# Mutating an antibody Fv against a muconolactone isomerase domain

The surface covered by this antibody Fv was mostly helix and loop, with leucine, methionine and phenylalanine side chains alongside a polar glutamine, glutamate and lysine. It belonged to a muconolactone isomerase domain-containing protein from Bacteroidota.

Target: MKRVQVNIINYLNKITNLQELMPKEFAVVGQWKEQGILEHLYVKDDNTGAFLVFKDTDEARVKELISTLPMFKYFDNVVYSSTEMQF

Starting Fv: VH: QVQLVQSGGGLVQPGGSLRVSCAASGFTLSDFIIDWVRQAPGKGFEWVGRSDREDDDPTTEYAASVRGRFTISRHTSEDLLYLELNTVKTEDTAVYFCARAPLYDPDSDDPDYKSGIWGQGTMVTVSS VL: DIQMTQSPSSVSASVGDRVIITCRASQGIIFLLAWYQQKPGRAPRLLIYDASTLASGVPSRFSGRGSGTEFTLTINSLQPEDFATYYCQQLLRLPFTFGGGTKVEIK

Predicted complex (target, then binder):
């Protein structure tokens, strides 16, 4: 089974309008979870970003989805990996 | 100097309608998110709804308990925000507050952006 | 909806005491949590936002800590003007729910 893994590098403590942006961001990712394309979201314990796991899609589609996030312009880096689940 | 001044409110019968006003003073309303929050007598707080600032793809969000019955509207040229309560129920009895969220522009050194600003509250009583 | 549970519901303390109020979220809210002070018949006052950032004009005896699901407000030397009810609110996910409040009473 194929998965697209996303590592977002984003230093949340340097973003001063989080109260505006984060609810909008979580509404978008919540919709992706309801649609079944987003399988997992992990927020890093040090508040430096997140890991996302997408299923039933490809890397090009995931790049498009990530680019629509309200906080996208604040991301320091985004690493995409196409992966094959082993277990 | 920076403040939210509320007006309206009062007594209304179940099923009736009422409007609460929130006037911005000392700041430009269109630049800020405004929340409505209510507090039933002797109780805690319930978030009622949010009106986005007009520079974004603006949306208005409502708590499930009021969705379809309450309407938030902006009259930004007058620095006014309204909460319209329709088809009111006795559980809508509360003090209603408008509140400006603390928002930060990293290119601004205005300390007023770091303040939460609340209106003084407006009592709405729903009783037959 | 994310439930916010405050404890204790009330506390009696003397001037100069350290008071700690706890707020727990039913789901992770990262650090998008605010603390408010409310005196009877008054609008709430924002004390802390983003879990630990002191709002403008708030005395430094107030501090906030936490991330994820567990948060604390500390009043580090209680003053007579600190008699009030304190509320937390999460600001990550709609609806933006509040804790049930903690009443701080001066002995």
């Amino acid at each position: 089974m194929k998965r697209v893994q996303v590592n977002i590098i984003n230093y949340l403590n340097k973003i001063t309008n989080l109260q505006e942006l984060m609810p909008k961001e979580f509404a978008v990712v919540g919709q992706w979870k309801e649609q079944g394309i987003l399988e997992h979201l992990y927020v890093k314990d040090d508040n430096t970003g997140a890991f996302l796991v997408f299923k039933d899609t490809d890397e090009a589609r995931v790049k498009e989805l990530i680019s629509t996030l309200p906080m996208f312009k604040y991301f320091d880096n985004v690493v995409y990996s196409s992966t094959e689940m082993q277990f | 100097q920076v403040q939210l001044v509320q007006s309206g409110g009062g007594l209304v019968q179940p099923g009736g309608s009422l409007r609460v006003s929130c006037a911005a003073s000392g700041f430009t309303l269109s630049d800020f998110i405004i929340d409505w929050v209510r507090q039933a007598p002797g109780k805690g707080f319930e978030w009622v709804g949010r009106s986005d600032r007009e520079d974004d793809d603006p949306t208005t969000e409502y708590a499930a308990s009021v969705r379809g019955r309450f309407t938030i509207s902006r009259h930004t040229s007058e620095d006014l925000l309204y909460l319209e309560l329709n088809t009111v129920k006795t559980e809508d009895t509360a003090v209603y507050f408008c509140a400006r969220a603390p928002l930060y522009d990293p290119d601004s050194d205005d300390p007023d952006y770091k303040s939460g600003i609340w209106g003084q509250g407006t009592m709405v009583t729903v009783s037959s | 909806d994310i439930q916010m549970t405050q404890s204790p519901s009330s506390v009696s303390a003397s001037v100069g005491d350290r008071v700690i109020i706890t707020c727990r979220a039913s789901q992770g809210i990262i650090f998008l949590l605010a603390w408010y002070q409310q005196k009877p018949g008054r609008a709430p006052r924002l004390l802390i936002y983003d879990a630990s950032t002191l709002a403008s004009g708030v005395p430094s005896r107030f501090s906030g800590r936490g991330s994820g699901t567990e948060f604390t407000l500390t009043i580090n030397s209680l003053q007579p003007e600190d008699f009030a009810t304190y509320y937390c609110q999460q600001l990550l996910r709609l609806p933006f729910t509040f804790g049930g409040g903690t009443k701080v009473e001066i002995k």

All structures and binding effects here were computed, not measured. Numbering runs sequentially along each chain; binder residues are labelled VH or VL, and unlabelled ones are the target's. Each mutant was made from and compared with the reference, the best design so far.

Mutant 1. With proline in place of VH Tyr104, glycine of VL Leu91, phenylalanine of VL Leu92 and valine of VL Arg93, predicted affinity was preserved. The proline met Asn17 instead of Thr16, and the glycine only grazed Gln19, whose backbone lost its hydrogen bond from VH Arg50. Retained packing on Met22 and Phe26, plus new VL contacts with Asn13 and Gln19, may have compensated. The starting Fv remained the reference.

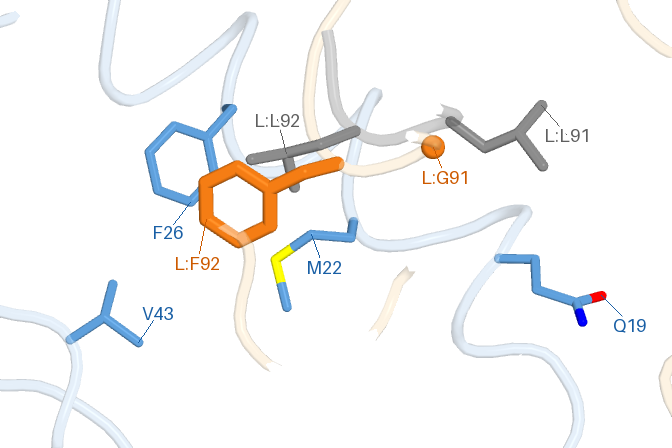
Phenylalanine in place of VL Leu92 and glycine of VL Leu91, with old side chains gray, new ones orange, and target Gln19, Met22 and Phe26 blue. Throughout, dashed lines are the polar contacts of just the one model drawn; the discussion ignores those that don't recur across predictions.

Mutant 2. Leucine in place of VH Arg50, isoleucine of VL Phe31, asparagine of VL Leu91 and phenylalanine of VL Leu92 made the modelled interaction weaker. Leucine could not supply arginine's hydrogen bond to Gln19, and isoleucine kept Leu12 and Leu18 but lost Asn47. Either loss may have contributed.

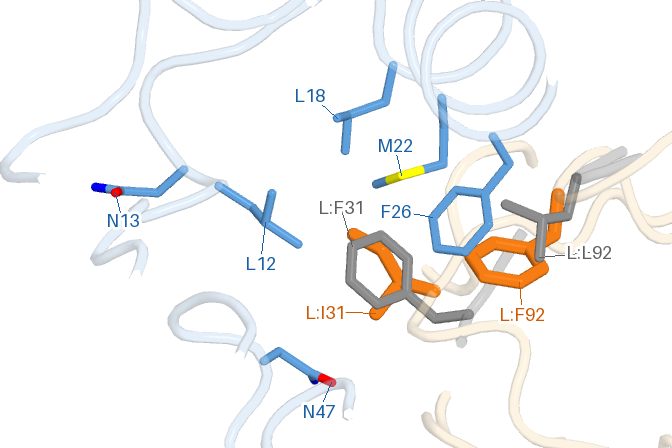
Isoleucine in place of VL Phe31 and phenylalanine of VL Leu92, near Leu12, Leu18, Met22 and Phe26.

Mutant 3. For lysine in place of VH Ile33, leucine of VH Arg50 and tyrosine of VL Leu92, predicted affinity fell sharply. The original residues had touched Glu20, Gln19, Met22 and Phe26. No reliable binding pose emerged, so contacts could not explain the drop.

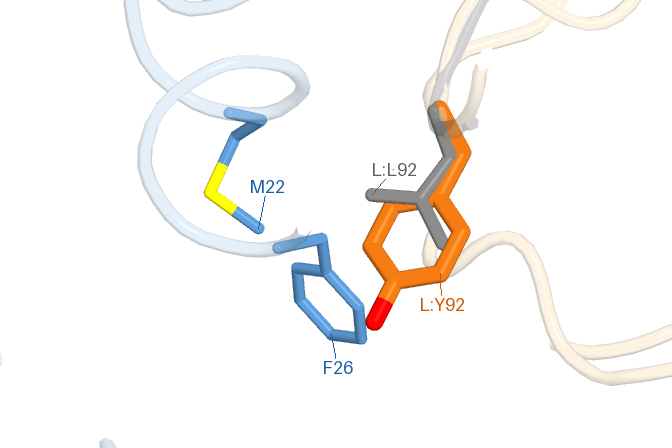
Tyrosine in place of VL Leu92, overlaid on the reference pose beside Met22 and Phe26.

Mutant 4. With isoleucine in place of VL Leu92, computed affinity held steady. The similarly sized hydrophobic side chain still lay against Met22 and Phe26, although VL Ile30 lost Phe26. The mutation was not kept.

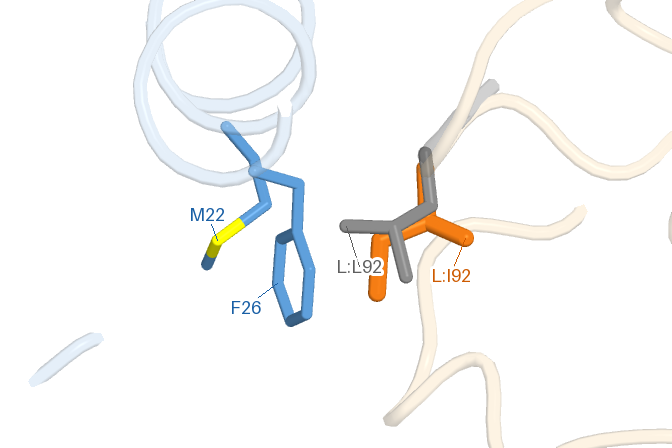
Isoleucine in place of VL Leu92, beside Met22 and Phe26.

Mutant 5. Threonine in place of VH Ile33, with glutamine in place of each of VH Asp52, VH Leu103 and VL Ile30, made the predicted interaction much weaker. The VH Asp52 salt bridge to Lys24 and VL Ile30's packing on Phe26 both disappeared. New hydrogen bonds to Glu20 and Asn47 apparently could not compensate, perhaps because water competes well for such partners.

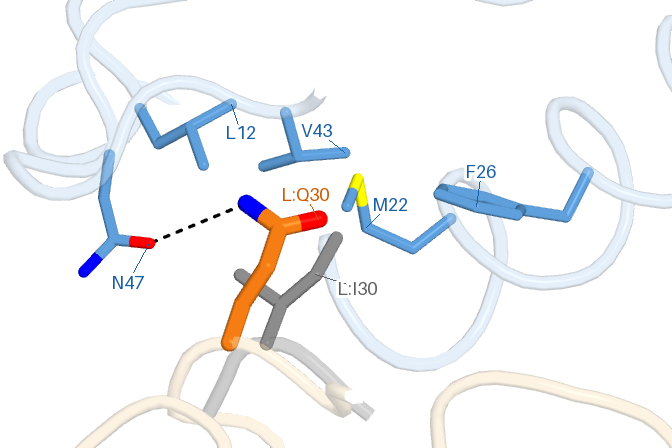
Glutamine in place of VL Ile30, near Phe26, Val43 and Asn47.

Mutant 6. For serine in place of VH Ala101, expected affinity stayed level. Alanine had only brushed Gln19, and serine made no lasting contact. VL Ile30 picked up Met22, but the reference stood.

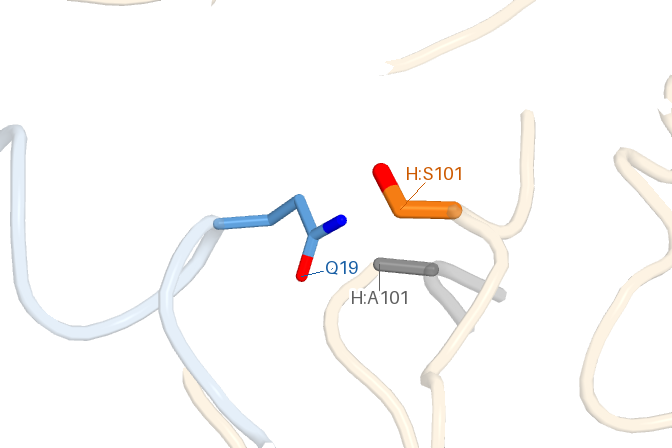
Serine in place of VH Ala101, near Gln19.

Mutant 7. With arginine in place of VH Ile33, tryptophan of VL Leu92 and tyrosine of VL Phe96, predicted affinity dropped steeply. Tryptophan reached Pro23, tyrosine left it, and the pose shifted. VH Arg50 lost its bond to Gln19 and VH Asp52 its bridge to Lys24, suggesting that the added bulk displaced the binder.

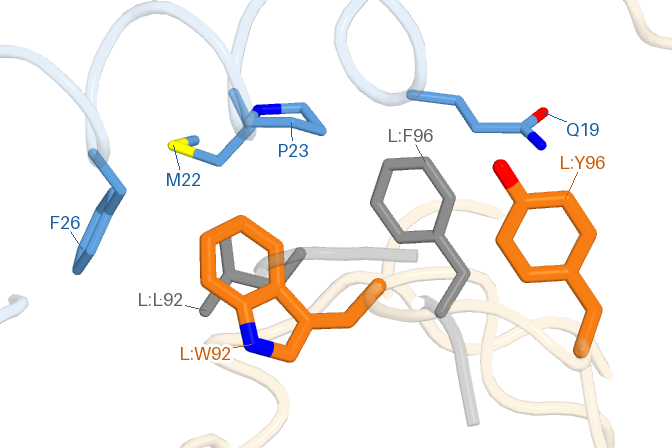
Tryptophan in place of VL Leu92 and tyrosine of VL Phe96, near Gln19, Met22, Pro23 and Phe26.

Mutant 8. Lysine in place of VH Arg50, alanine of VH Asp56, valine of VH Asp105 and isoleucine of VL Leu32 weakened the computed interaction. Lysine kept the charge but not the Gln19 hydrogen bond, while isoleucine held Met22 but lost Leu18. Neither aspartate had made steady contact, so those two losses seemed the likelier causes.

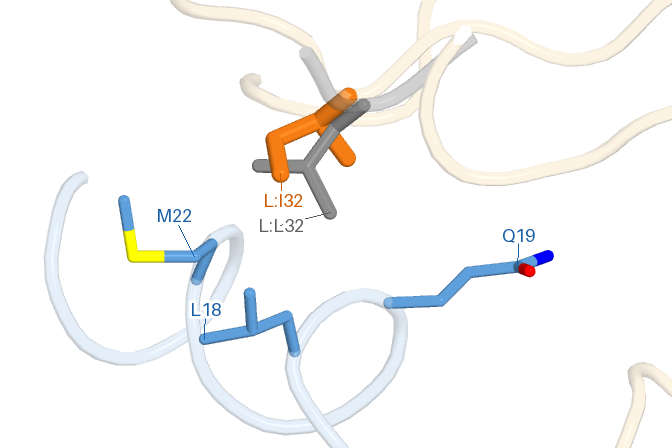
Isoleucine in place of VL Leu32, near Leu18, Gln19 and Met22.

Mutant 9. For threonine in place of VL Leu92, predicted affinity rose, and this became the reference. The smaller, more polar side chain kept Phe26 and gave up Met22, which VL Ile30 took over. It may have left its neighbours more room, though that same VL Ile30 contact had brought no gain in mutant 6.

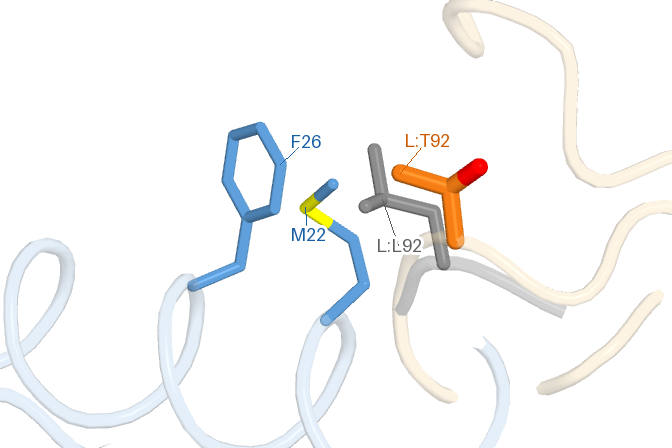
Threonine in place of VL Leu92, beside Met22 and Phe26.

Mutant 10. With leucine in place of VH Ile33, alanine of VH Lys114 and phenylalanine of VL Leu94, modelled affinity climbed, and all three were carried forward. The new leucine still rested on Glu20, alanine made no contact, and phenylalanine added packing on Pro23. Aromatic rings stack well on proline, which may have outweighed VL Leu91 losing Gln19 and VH Asp52 nearing the like-charged Glu20, but no mutation was tested alone.

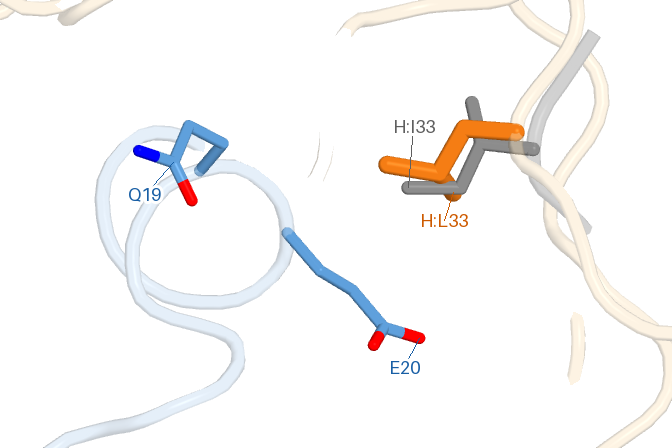
Leucine in place of VH Ile33, near Gln19 and Glu20.

Mutant 11. Serine in place of VH Leu33, with leucine in place of both VL Thr92 and VL Phe94, made the predicted interaction far weaker. Serine traded packing on Glu20 for a hydrogen bond, and VL Leu94 lost Pro23. VL Leu92 regained Met22, but undoing mutant 9 probably added to the cost.

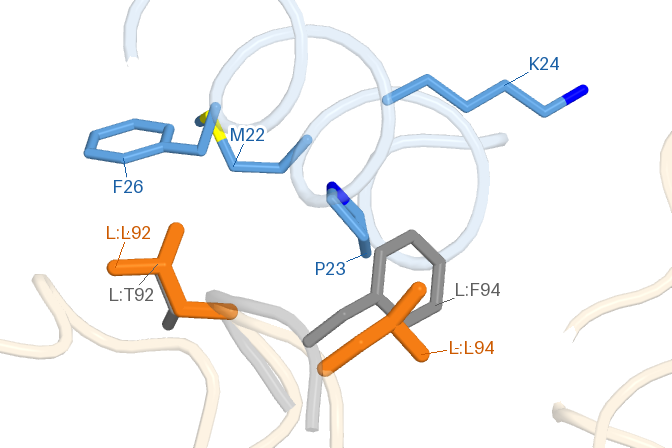
Leucine in place of VL Thr92 and VL Phe94, near Met22, Pro23 and Phe26.

Mutant 12. For alanine in place of VH Leu103, computed affinity stayed about level. Only a glancing contact with Gln19 vanished, suggesting that this leucine contributed little. The reference was unchanged.

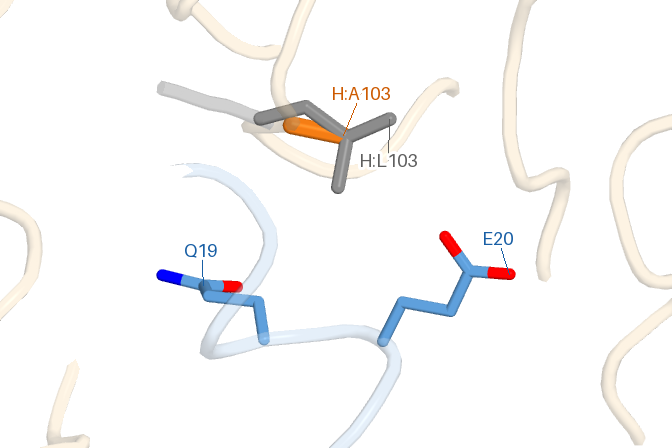
Alanine in place of VH Leu103, near Gln19 and Glu20.

Mutant 13. With valine in place of VH Leu33, leucine of VH Arg50, alanine of VH Thr59 and aspartate of VL Phe31, predicted affinity plunged. The complex could not be modelled with confidence. Removing the arginine that bonded to Gln19, and putting a charge where a ring had covered Leu12 and Leu18, were plausible but unproven causes.

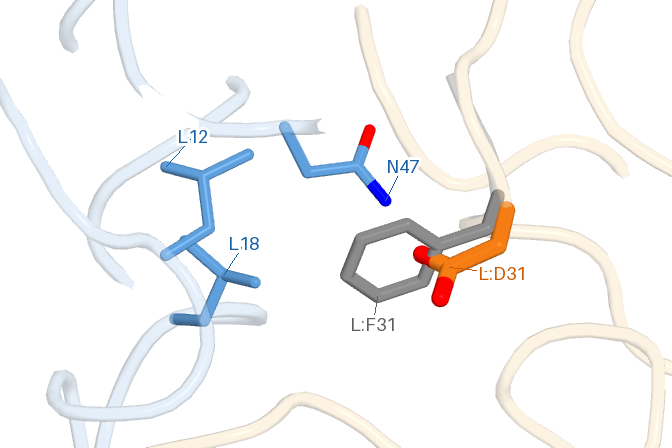
Aspartate in place of VL Phe31, overlaid on the reference pose near Leu12, Leu18 and Asn47.

Mutant 14. Arginine in place of VH Leu33 made the modelled interaction weaker. It kept the packing on Glu20 and added a salt bridge, but VH Arg50 lost its hydrogen bond to Gln19, as in mutant 7. A second long, positive side chain may have disturbed the first.

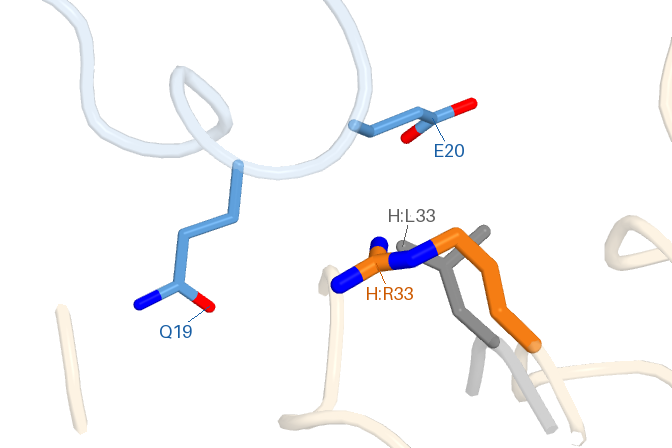
Arginine in place of VH Leu33, near Gln19 and Glu20.

Mutant 15. For tyrosine in place of VH Phe32, aspartate of VH Tyr113, valine of VL Arg93 and leucine of VL Phe96, predicted affinity rose, and all four joined the reference. Neither VH position made steady contact. Valine kept Phe26, leucine loosened the contact with Pro23, and VL Thr92 gained Met22. These small shifts did not clearly explain the gain.

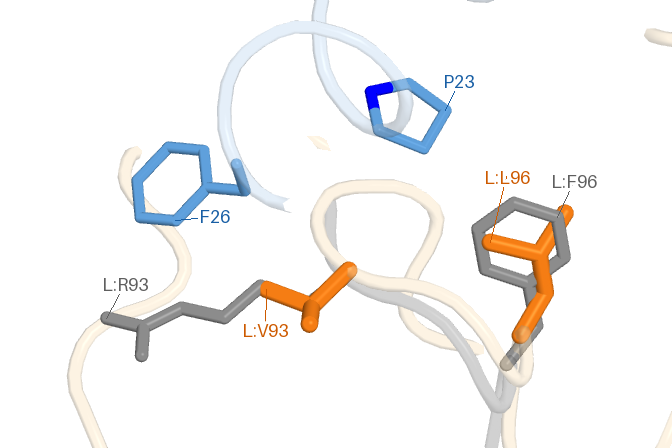
Valine in place of VL Arg93 and leucine of VL Phe96, near Pro23 and Phe26.

Mutant 16. With leucine in place of VL Thr92, expected affinity declined. Both side chains touched Met22 and Phe26, but with leucine VL Ile30 lost Met22, while VL Leu91 regained Gln19. As in mutant 9, threonine seemed to fit its neighbours better.

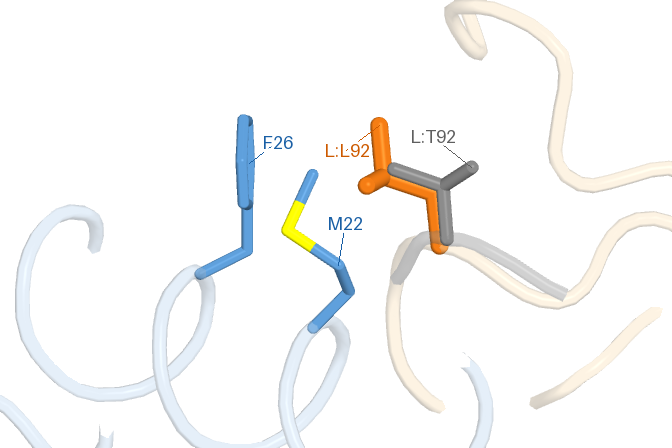
Leucine in place of VL Thr92, beside Met22 and Phe26.

Mutant 15, which also carried the mutations from mutants 9 and 10, was the best design. Its interface was modelled confidently, and its predicted binding was far better than the starting Fv's.

Final Fv: VH: QVQLVQSGGGLVQPGGSLRVSCAASGFTLSDYLIDWVRQAPGKGFEWVGRSDREDDDPTTEYAASVRGRFTISRHTSEDLLYLELNTVKTEDTAVYFCARAPLYDPDSDDPDDASGIWGQGTMVTVSS VL: DIQMTQSPSSVSASVGDRVIITCRASQGIIFLLAWYQQKPGRAPRLLIYDASTLASGVPSRFSGRGSGTEFTLTINSLQPEDFATYYCQQLTVFPLTFGGGTKVEIK

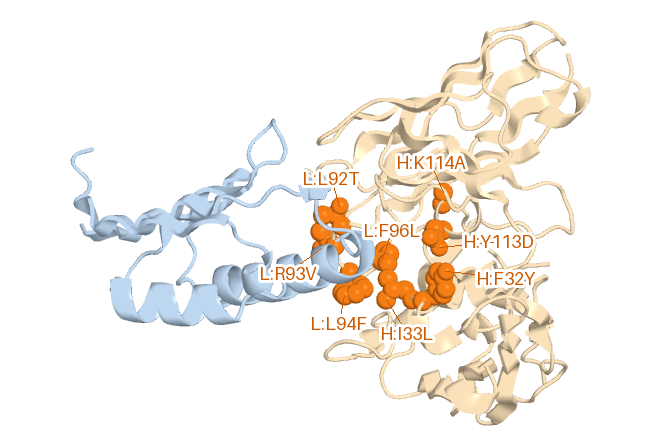
The final complex, with the target pale blue, the binder pale orange and side chains that differ from the start as orange spheres.

On the target's polar side, the predictions favored VH Arg50 bonding to the Gln19 backbone, VH Asp52 pairing with Lys24, and VH Arg53 pairing with Glu20, with an aliphatic residue such as VH Leu33 against that glutamate. On the hydrophobic side, they favored nonpolar VL Ile30, VL Phe31 and VL Leu32 across Leu12, Leu18, Met22, Phe26 and Val43. Compact VL Thr92 and VL Val93 met Phe26, and aromatic VL Phe94 met Pro23. Threonine's advantage was shown by single mutations; most other preferences were inferred from grouped mutations or persistent contacts.

The predictions argued against replacing VH Arg50, although mutant 1 tolerated losing its hydrogen bond. They also disfavored designs with positive or small polar residues at VH position 33, polar residues at VL positions 30 or 31, or several enlarged side chains at once. A new hydrogen bond or salt bridge did not improve predicted binding when existing contacts were lost along the way.